Fitting a minibinder to a helical site on a FliG domain protein

How do you cover an oily surface that is ringed with charges? That is the problem posed by this site on a flagellar motor switch protein FliG C-terminal domain-containing protein from the Microgenomates group. Its helices present leucines and isoleucines beside acidic and basic side chains, so a binder has to bury the nonpolar groups while leaving the charged ones with water or a partner.

The target sequence: MKKYFYSHLITLDILETELDTLILSKEEKKELLDLAHQSIHHTVVDAILSHLSDEDKEIFLRLLAEGNHDKVWEHLNEKTDKIEDKIIEAAEEIKKQLHSDIKKIKGK

The starting minibinder, 94 residues long: QSSSSWSASKELYRLRFLILIYYFISKDNKDDKDSSIDILDFFIEFLEDNPSEGLKEVLEWLKELREKAKSEGISPEDLFLKLLKFIQENASAQ

Backbone model:
């Protein structure tokens, strides 16, 4: 089962490959990947909310909390145009920032 | 959580990611250990380069730690304990 309704649209393969260039235990890598997932999730949700009316934000957040991915998609597709593209764009931007963060630490 | 809190949370999770990766790399680096001032300068610069209203108090806290480190000294180990406590407290305060 996919953890988030949008999980089929994103991958962390490139970020995971970058983390593999560091000397990390399996547990440390998992912790960092979990934080990356959280960072992406909050970024995606924030982007979605920015495209919804106040009423539709409340509906979205309730549906998200209920965990029915089909109902979330039905609501978003009814109320927004090209929401999949907006999700992909938001996820790519935060992944780019996290990649840059790793490079900053490596250059220290 | 409200729409405005999602924006603040995204910046917080990115900062947590950065703190943890710095910590994991630092404990294994035998040849080039950063001082507490070096660590604090890095995170202060990060927050100044990535301004956030939701992390403004974190930035001021780090600046206060930097002044304390300059006057009294803080070991890198003690600094990371404070930073890791910050991660725990903010994760539970959601």
């Amino acid at each position: 089962m996919k953890k988030y309704f949008y999980s089929h649209l994103i991958t962390l393969d490139i970020l995971e490959t970058e983390l593999d260039t560091l000397i990390l235990s399996k547990e440390e890598k998992k912790e960092l990947l979990d934080l990356a997932h959280q960072s992406i999730h909050h970024t995606v949700v924030d982007a979605i909310l920015s495209h919804l009316s106040d009423e539709d934000k409340e509906i979205f957040l309730r549906l998200l909390a209920e965990g029915n991915h089909d109902k979330v998609w039905e609501h978003l597709n009814e109320k927004t145009d090209k929401i999949e593209d907006k999700i992909i764009e938001a996820a790519e931007e935060i992944k780019k920032q996290l990649h840059s963060d790793i490079k900053k630490i490596k250059g220290k | 959580q409200s729409s405005s809190s999602w924006s603040a949370s995204k910046e917080l999770y990115r900062l947590r990611f950065l703190i943890l990766i710095y910590y994991f790399i630092s404990k294994d680096n035998k040849d080039d250990k950063d001082s507490s001032i070096d660590i604090l300068d890095f995170f202060i610069e990060f927050l100044e380069d990535n301004p956030s209203e939701g992390l403004k108090e974190v930035l001021e806290w780090l600046k206060e730690l930097r002044e304390k480190a300059k006057s009294e000294g803080i070991s890198p180990e003690d600094l990371f304990l404070k930073l890791l406590k910050f991660i725990q407290e903010n994760a539970s305060a959601q």

Every structure and binding outcome here is a computed prediction rather than a measurement. The binder lays its first helix along the site, with its second helix alongside. Each trial makes two replacements in the parent sequence, the best design so far, and is compared with that parent, so each outcome belongs to the pair.

1. What happens with F to Y at position 17 and K to N at position 27? Prediction: The design ranks about level with the parent sequence, which stays. In the first helix, binder F17 sits among target L32, L35, A36, L98 and I102. Tyrosine loses L32, but its hydroxyl forms a hydrogen bond to the backbone of L98. Binder N27 gives up the lysine's salt bridge to target E28. The gains and losses may cancel, or each may matter little.

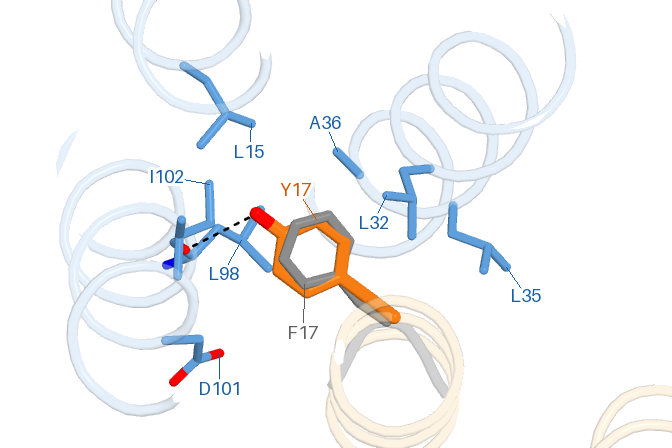
F to Y at position 17 near target L32, L35, A36, L98 and I102, with the old side chain gray, the new one orange and target residues blue. The close-ups each come from a single predicted structure, whose polar contacts are dashed; only those that persist from model to model count as bonds in the text.

2. What about L to N at position 20 with F to D at position 42? Prediction: The pair is predicted to weaken binding. Binder N20 still meets target L35, though it brings a polar amide to a nonpolar neighbor. On the second helix, binder F42 lies against target K104, I105 and K108, while the short aspartate holds none of them. Poorer nonpolar coverage is a plausible cause.

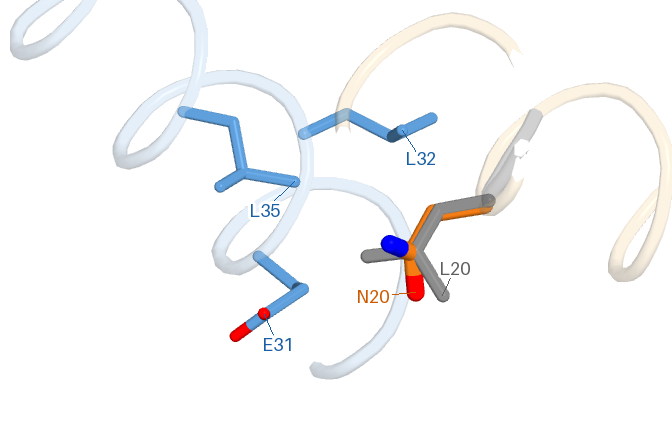
L to N at position 20, beside target E31, L32 and L35.

3. How does Q to N at position 1 fare with F to L at position 42? Prediction: It ranks lower. The binder's first residue loses only glancing contacts with target H42 and L61. Leucine keeps position 42 hydrophobic, yet merely brushes target I105 and misses both lysines. This suggests that the ring's size and shape matter as well as its oiliness.

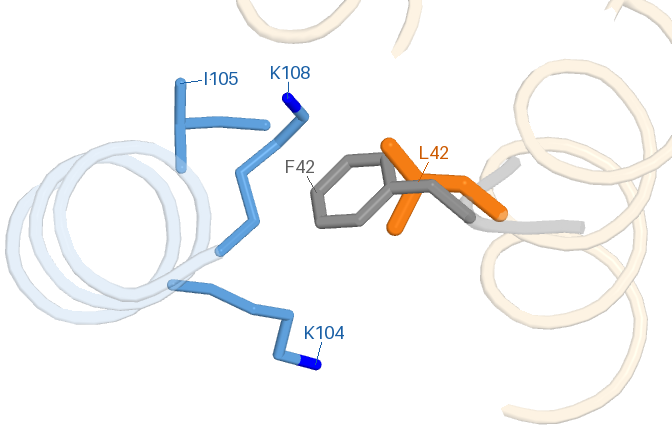
F to L at position 42, with target K104, I105 and K108.

4. What follows from K to R at position 10 and F to W at position 24? Prediction: This variant is less likely to bind, by the model. Binder R10 keeps the positive charge but loses the salt bridge to target D46, while picking up S39 and I94. Farther along the first helix, binder W24 retains target L24, E28 and L32 and adds E31. Binder F17, L20 and I21 each lose a contact, so the added bulk may disturb the packing between the two replacements.

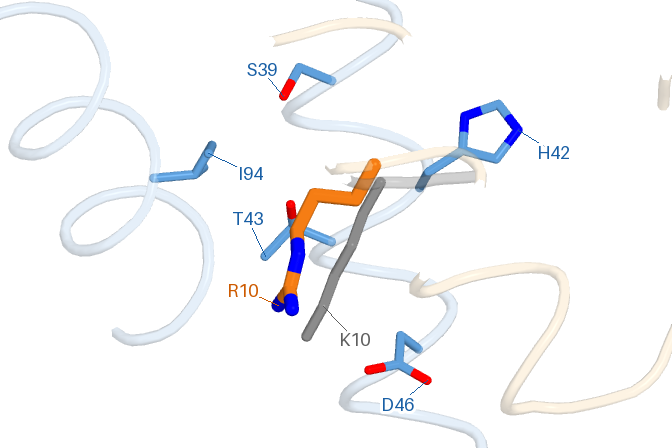
K to R at position 10, with target S39, H42, T43, D46 and I94.

5. What do R to K at position 16 and F to E at position 42 do? Prediction: Together they are predicted to diminish binding. Binder K16 rests against target L35 as arginine does, but binder E42 has no lasting contact. Although an acid might seem a natural partner for target K104 and K108, lysines also have long hydrocarbon stems, which a ring appears better placed to use here.

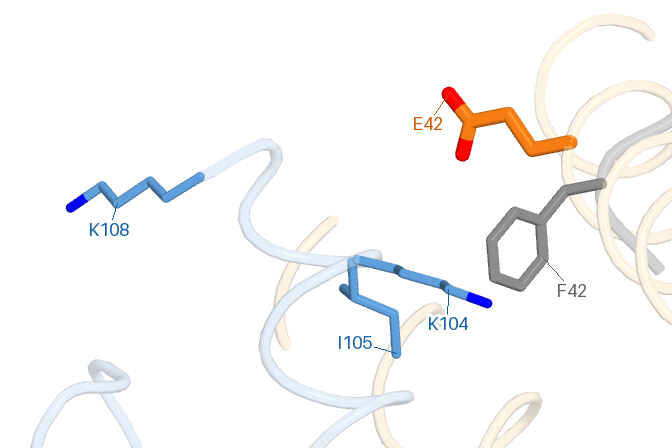
F to E at position 42, with target K104, I105 and K108.

6. How about R to Q at position 14 and F to P at position 46? Prediction: The ranking is essentially unchanged, and the parent sequence is kept. Neutral binder Q14 still touches target Q97 but loses the hydrogen bond to it and the salt bridge to D101. Proline, usually awkward in a helix, removes a faint contact between the binder's second helix and target D101. Binder K10 also loses its salt bridge. The contacts do not explain why all this is tolerated.

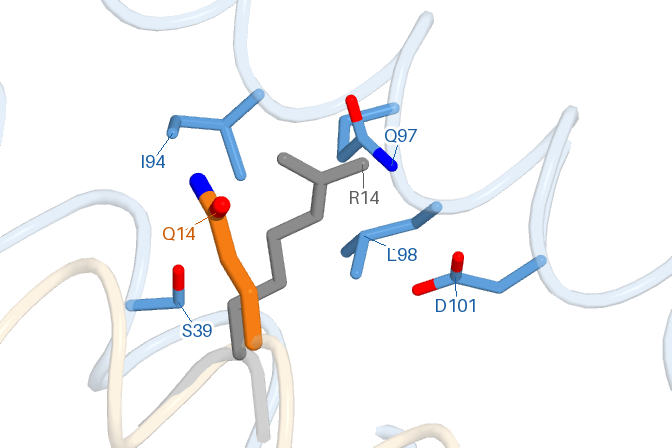
R to Q at position 14, near target I94, Q97, L98 and D101.

7. Where do Y to W at position 13 and F to Q at position 42 leave the design? Prediction: It ranks worse. Binder W13 covers the same target residues as tyrosine: L35, Q38, S39 and H42. Binder Q42 only grazes target K108, and binder W6 loses target H41 and L61. The cost could come from the missing ring at 42, the larger ring at 13, or both.

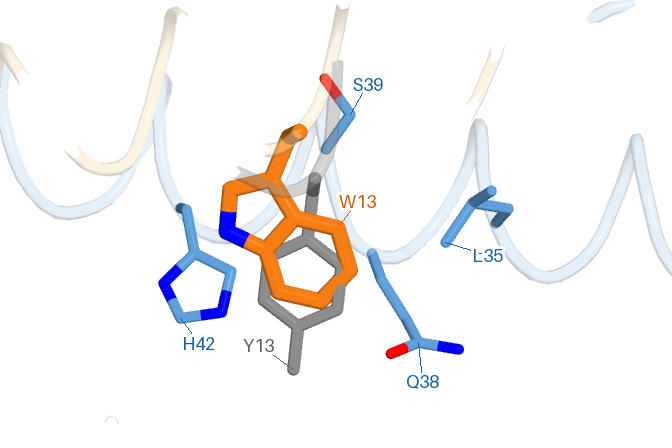
Y to W at position 13, with target L35, Q38, S39 and H42.

8. What is the effect of S to E at position 4 and F to L at position 24? Prediction: Modelled binding stays much the same, and neither replacement is carried forward. Position 4, in the binder's opening loop, has no stable contact either way. At binder position 24, leucine meets target L24, E28 and L32 just as phenylalanine does, so a smaller hydrophobic side chain seems sufficient.

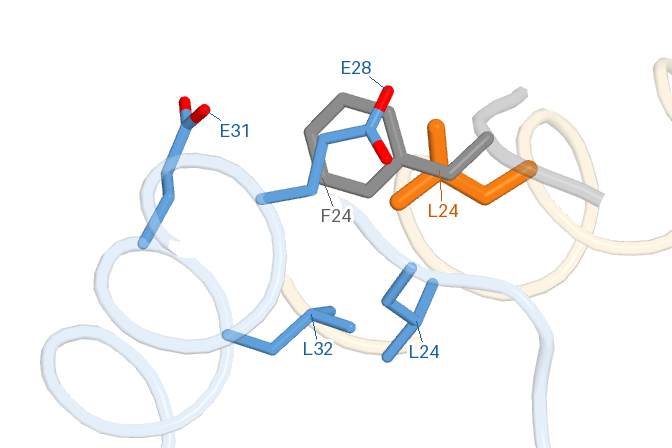
F to L at position 24, with target L24, E28, E31 and L32.

9. What comes of I to L at position 25 with K to Q at position 27? Prediction: The variant ranks alongside the parent sequence without displacing it. Binder L25 preserves the nonpolar contact with L22 in a target loop, while binder Q27 drops the salt bridge to target E28. As in trial 1, that bridge looks dispensable, perhaps because water competes well for charges at an interface's edge.

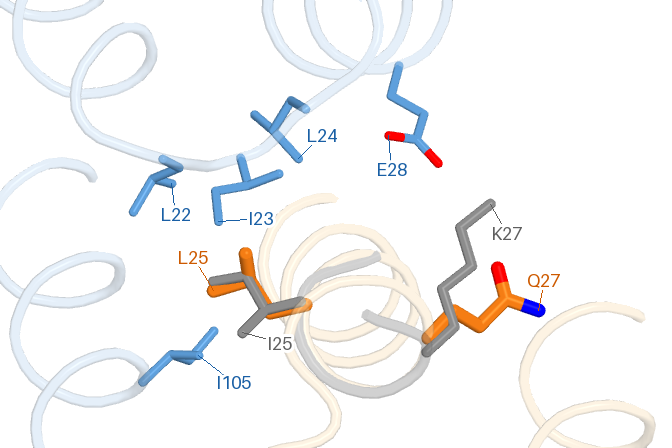
I to L at position 25 and K to Q at position 27, near target L22, I23, L24 and E28.

10. How do S to D at position 3 and L to I at position 20 compare with the parent sequence? Prediction: They rank about the same and are not kept. In the opening loop, binder D3 trades contact with target L49 for a salt bridge to K57. Binder I20 reaches target L32 as well as L35. Both are chemically sensible matches, but extra contacts do not automatically raise a design's rank.

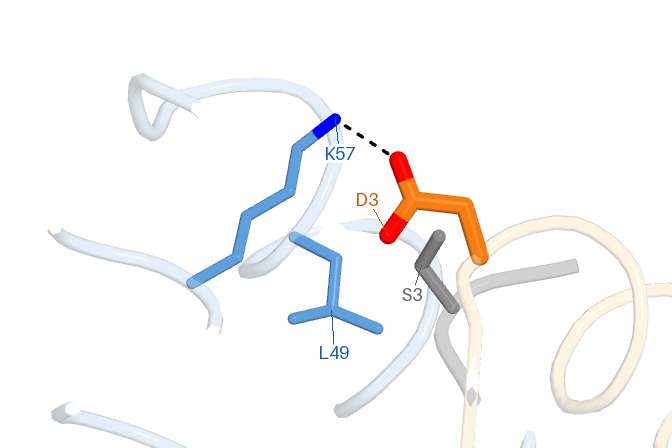
S to D at position 3, with target L49 and K57.

11. What happens with W to F at position 6 and D to L at position 28? Prediction: The design ranks far lower. Binder W6 spreads across target H41, H42, V45, D46, L49 and L61, whereas phenylalanine keeps no consistent contact. Toward the helix's other end, binder L28 loses the aspartate's light touch on target I23. The binder also shifts on the target, suggesting that the broad tryptophan ring anchors it, though this trial cannot separate the two replacements.

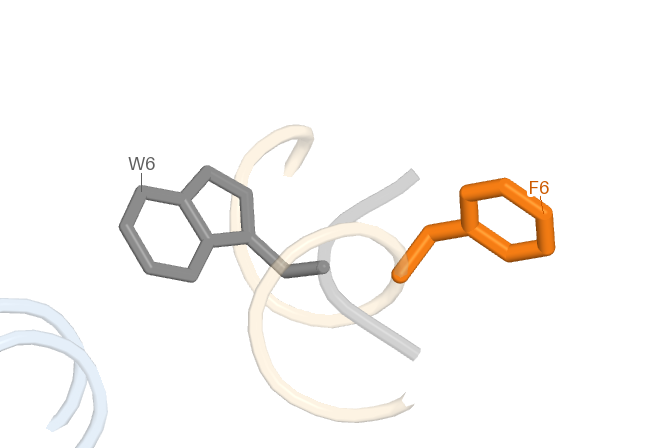
W to F at position 6, with the old binder overlaid on the new pose and no target residue near enough to draw.

12. What about S to F at position 7 and F to Y at position 42? Prediction: These replacements are predicted to weaken binding. Binder F7 loses the serine's marginal contact with target D46, and neighboring binder W6 loses target L49. Binder Y42 keeps target K104 and I105 but not K108. Even an added hydroxyl may be unwelcome at 42, although the bulk at 7 could equally be responsible.

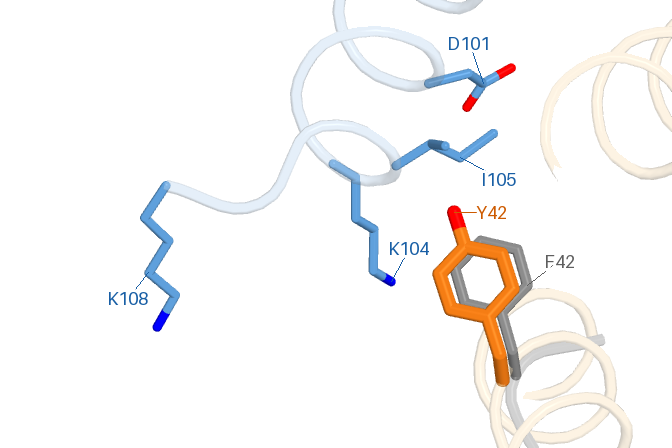
F to Y at position 42, with target D101, K104, I105 and K108.

13. How does R to K at position 14 fare with F to D at position 46? Prediction: The rank holds roughly steady, and the parent sequence remains. Binder K14 preserves the salt bridge to target D101 and adds I94, but loses the hydrogen bond to Q97. Binder D46 forms a salt bridge with target K104. Together with trial 6, this suggests that both positions accept varied chemistry.

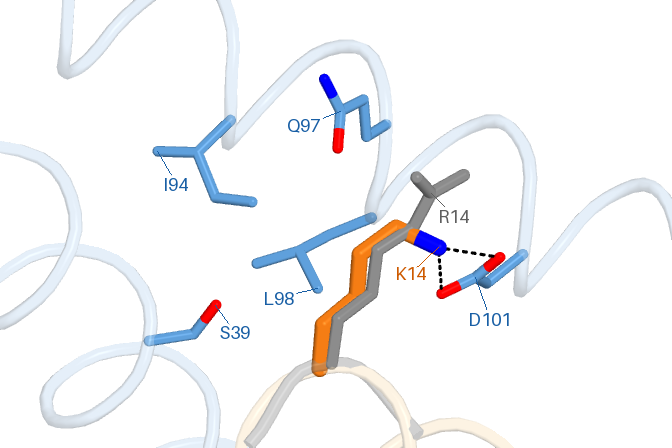
R to K at position 14, near target I94, Q97, L98 and D101.

14. What follows from Y to R at position 13 and R to W at position 14? Prediction: By the model, this design is far less likely to bind. Binder R13 hydrogen bonds to target H42 but gives up L35 and S39. Binder W14 exchanges the salt bridge with target D101 for a hydrogen bond, and binder W6 loses target H41 and L49. Removing one ring and adding a larger one next door may unsettle this stretch of helix.

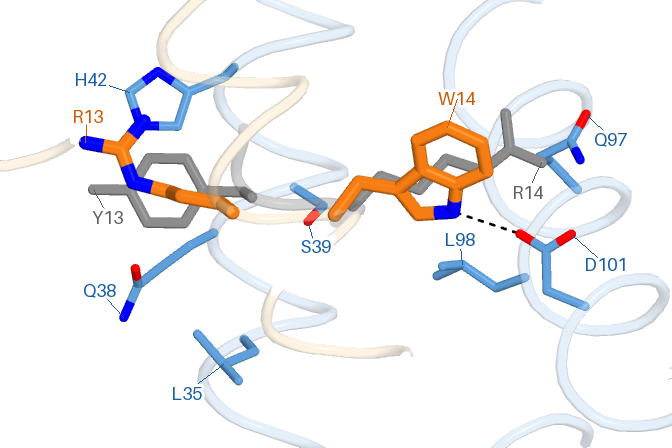
Y to R at position 13 and R to W at position 14, near target L35, Q38, H42, Q97 and D101.

15. What do I to L at position 21 and D to K at position 28 do? Prediction: The pair is predicted to strengthen binding, and the variant becomes the parent sequence. Binder L21 meets the same target residues, L32, I102 and I105, with a differently branched side chain that generally suits helices better. Binder K28 rests on target I23 and forms a salt bridge with target E28, turning possible repulsion into attraction. Binder Y22 also gains a hydrogen bond to target K108. Either replacement could account for the gain.

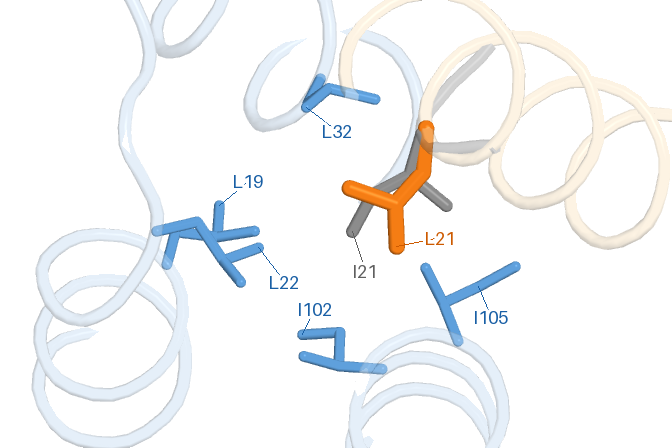
I to L at position 21, with target L19, L22, L32, I102 and I105.

16. What is the effect of K to A at position 10 and R to L at position 16? Prediction: The design ranks higher than the new parent sequence, and both replacements are kept. Binder A10 loses the salt bridge to target D46, but stays against H42 and T43 and makes a backbone hydrogen bond with S39. Binder L16 keeps the contact with target L35, now as one leucine against another. A compact, helix-friendly alanine and less charge to strip of water may both help.

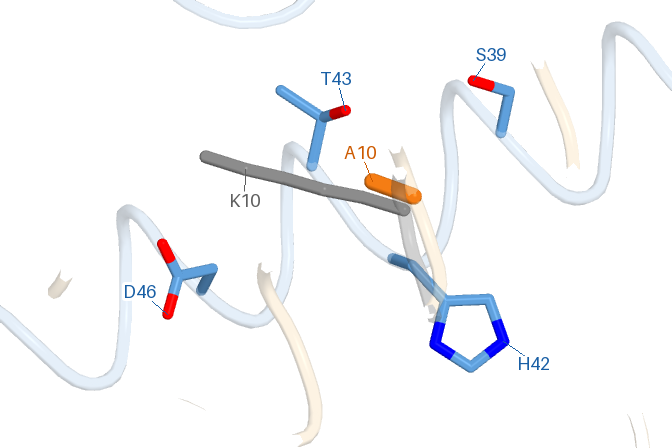
K to A at position 10, with target S39, H42, T43 and D46.

The best design overall carries K to A at position 10, R to L at position 16, I to L at position 21 and D to K at position 28. It ranks better than the start, and its interface is predicted with confidence.

Its sequence: QSSSSWSASAELYRLLFLILLYYFISKKNKDDKDSSIDILDFFIEFLEDNPSEGLKEVLEWLKELREKAKSEGISPEDLFLKLLKFIQENASAQ

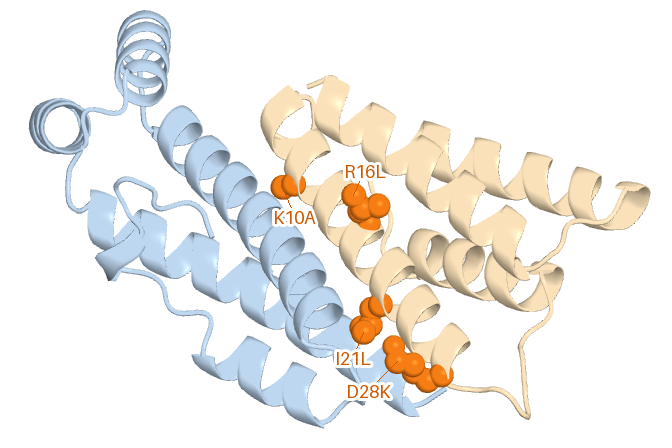
The final complex, with the target pale blue, the binder pale orange and side chains that differ from the start as orange spheres.

What does this target want from a binder? The predictions favor a helix with a long nonpolar face. Binder W6 and Y13 place broad rings around target H42, while binder L16, F17, L18, L20 and L21 cover the patch formed by target L32, L35, L98, I102 and I105. From the second helix, they favor phenylalanine at position 42, against target K104, I105 and K108. Every variant replacing it ranks lower, although each also carries another replacement.

Around that core, the favored pairs are leucine at binder position 21 with lysine at 28, facing target E28, and alanine at 10 with leucine at 16. Binder positions 20, 24 and 25 accept similar hydrophobic side chains, and the salt bridges from 14 and 27 appear optional. The predictions argue against shrinking the ring at 6, putting arginine at 13 with tryptophan at 14, enlarging 10 and 24 together, or trading the ring at 42 for an acid simply because target lysines lie nearby.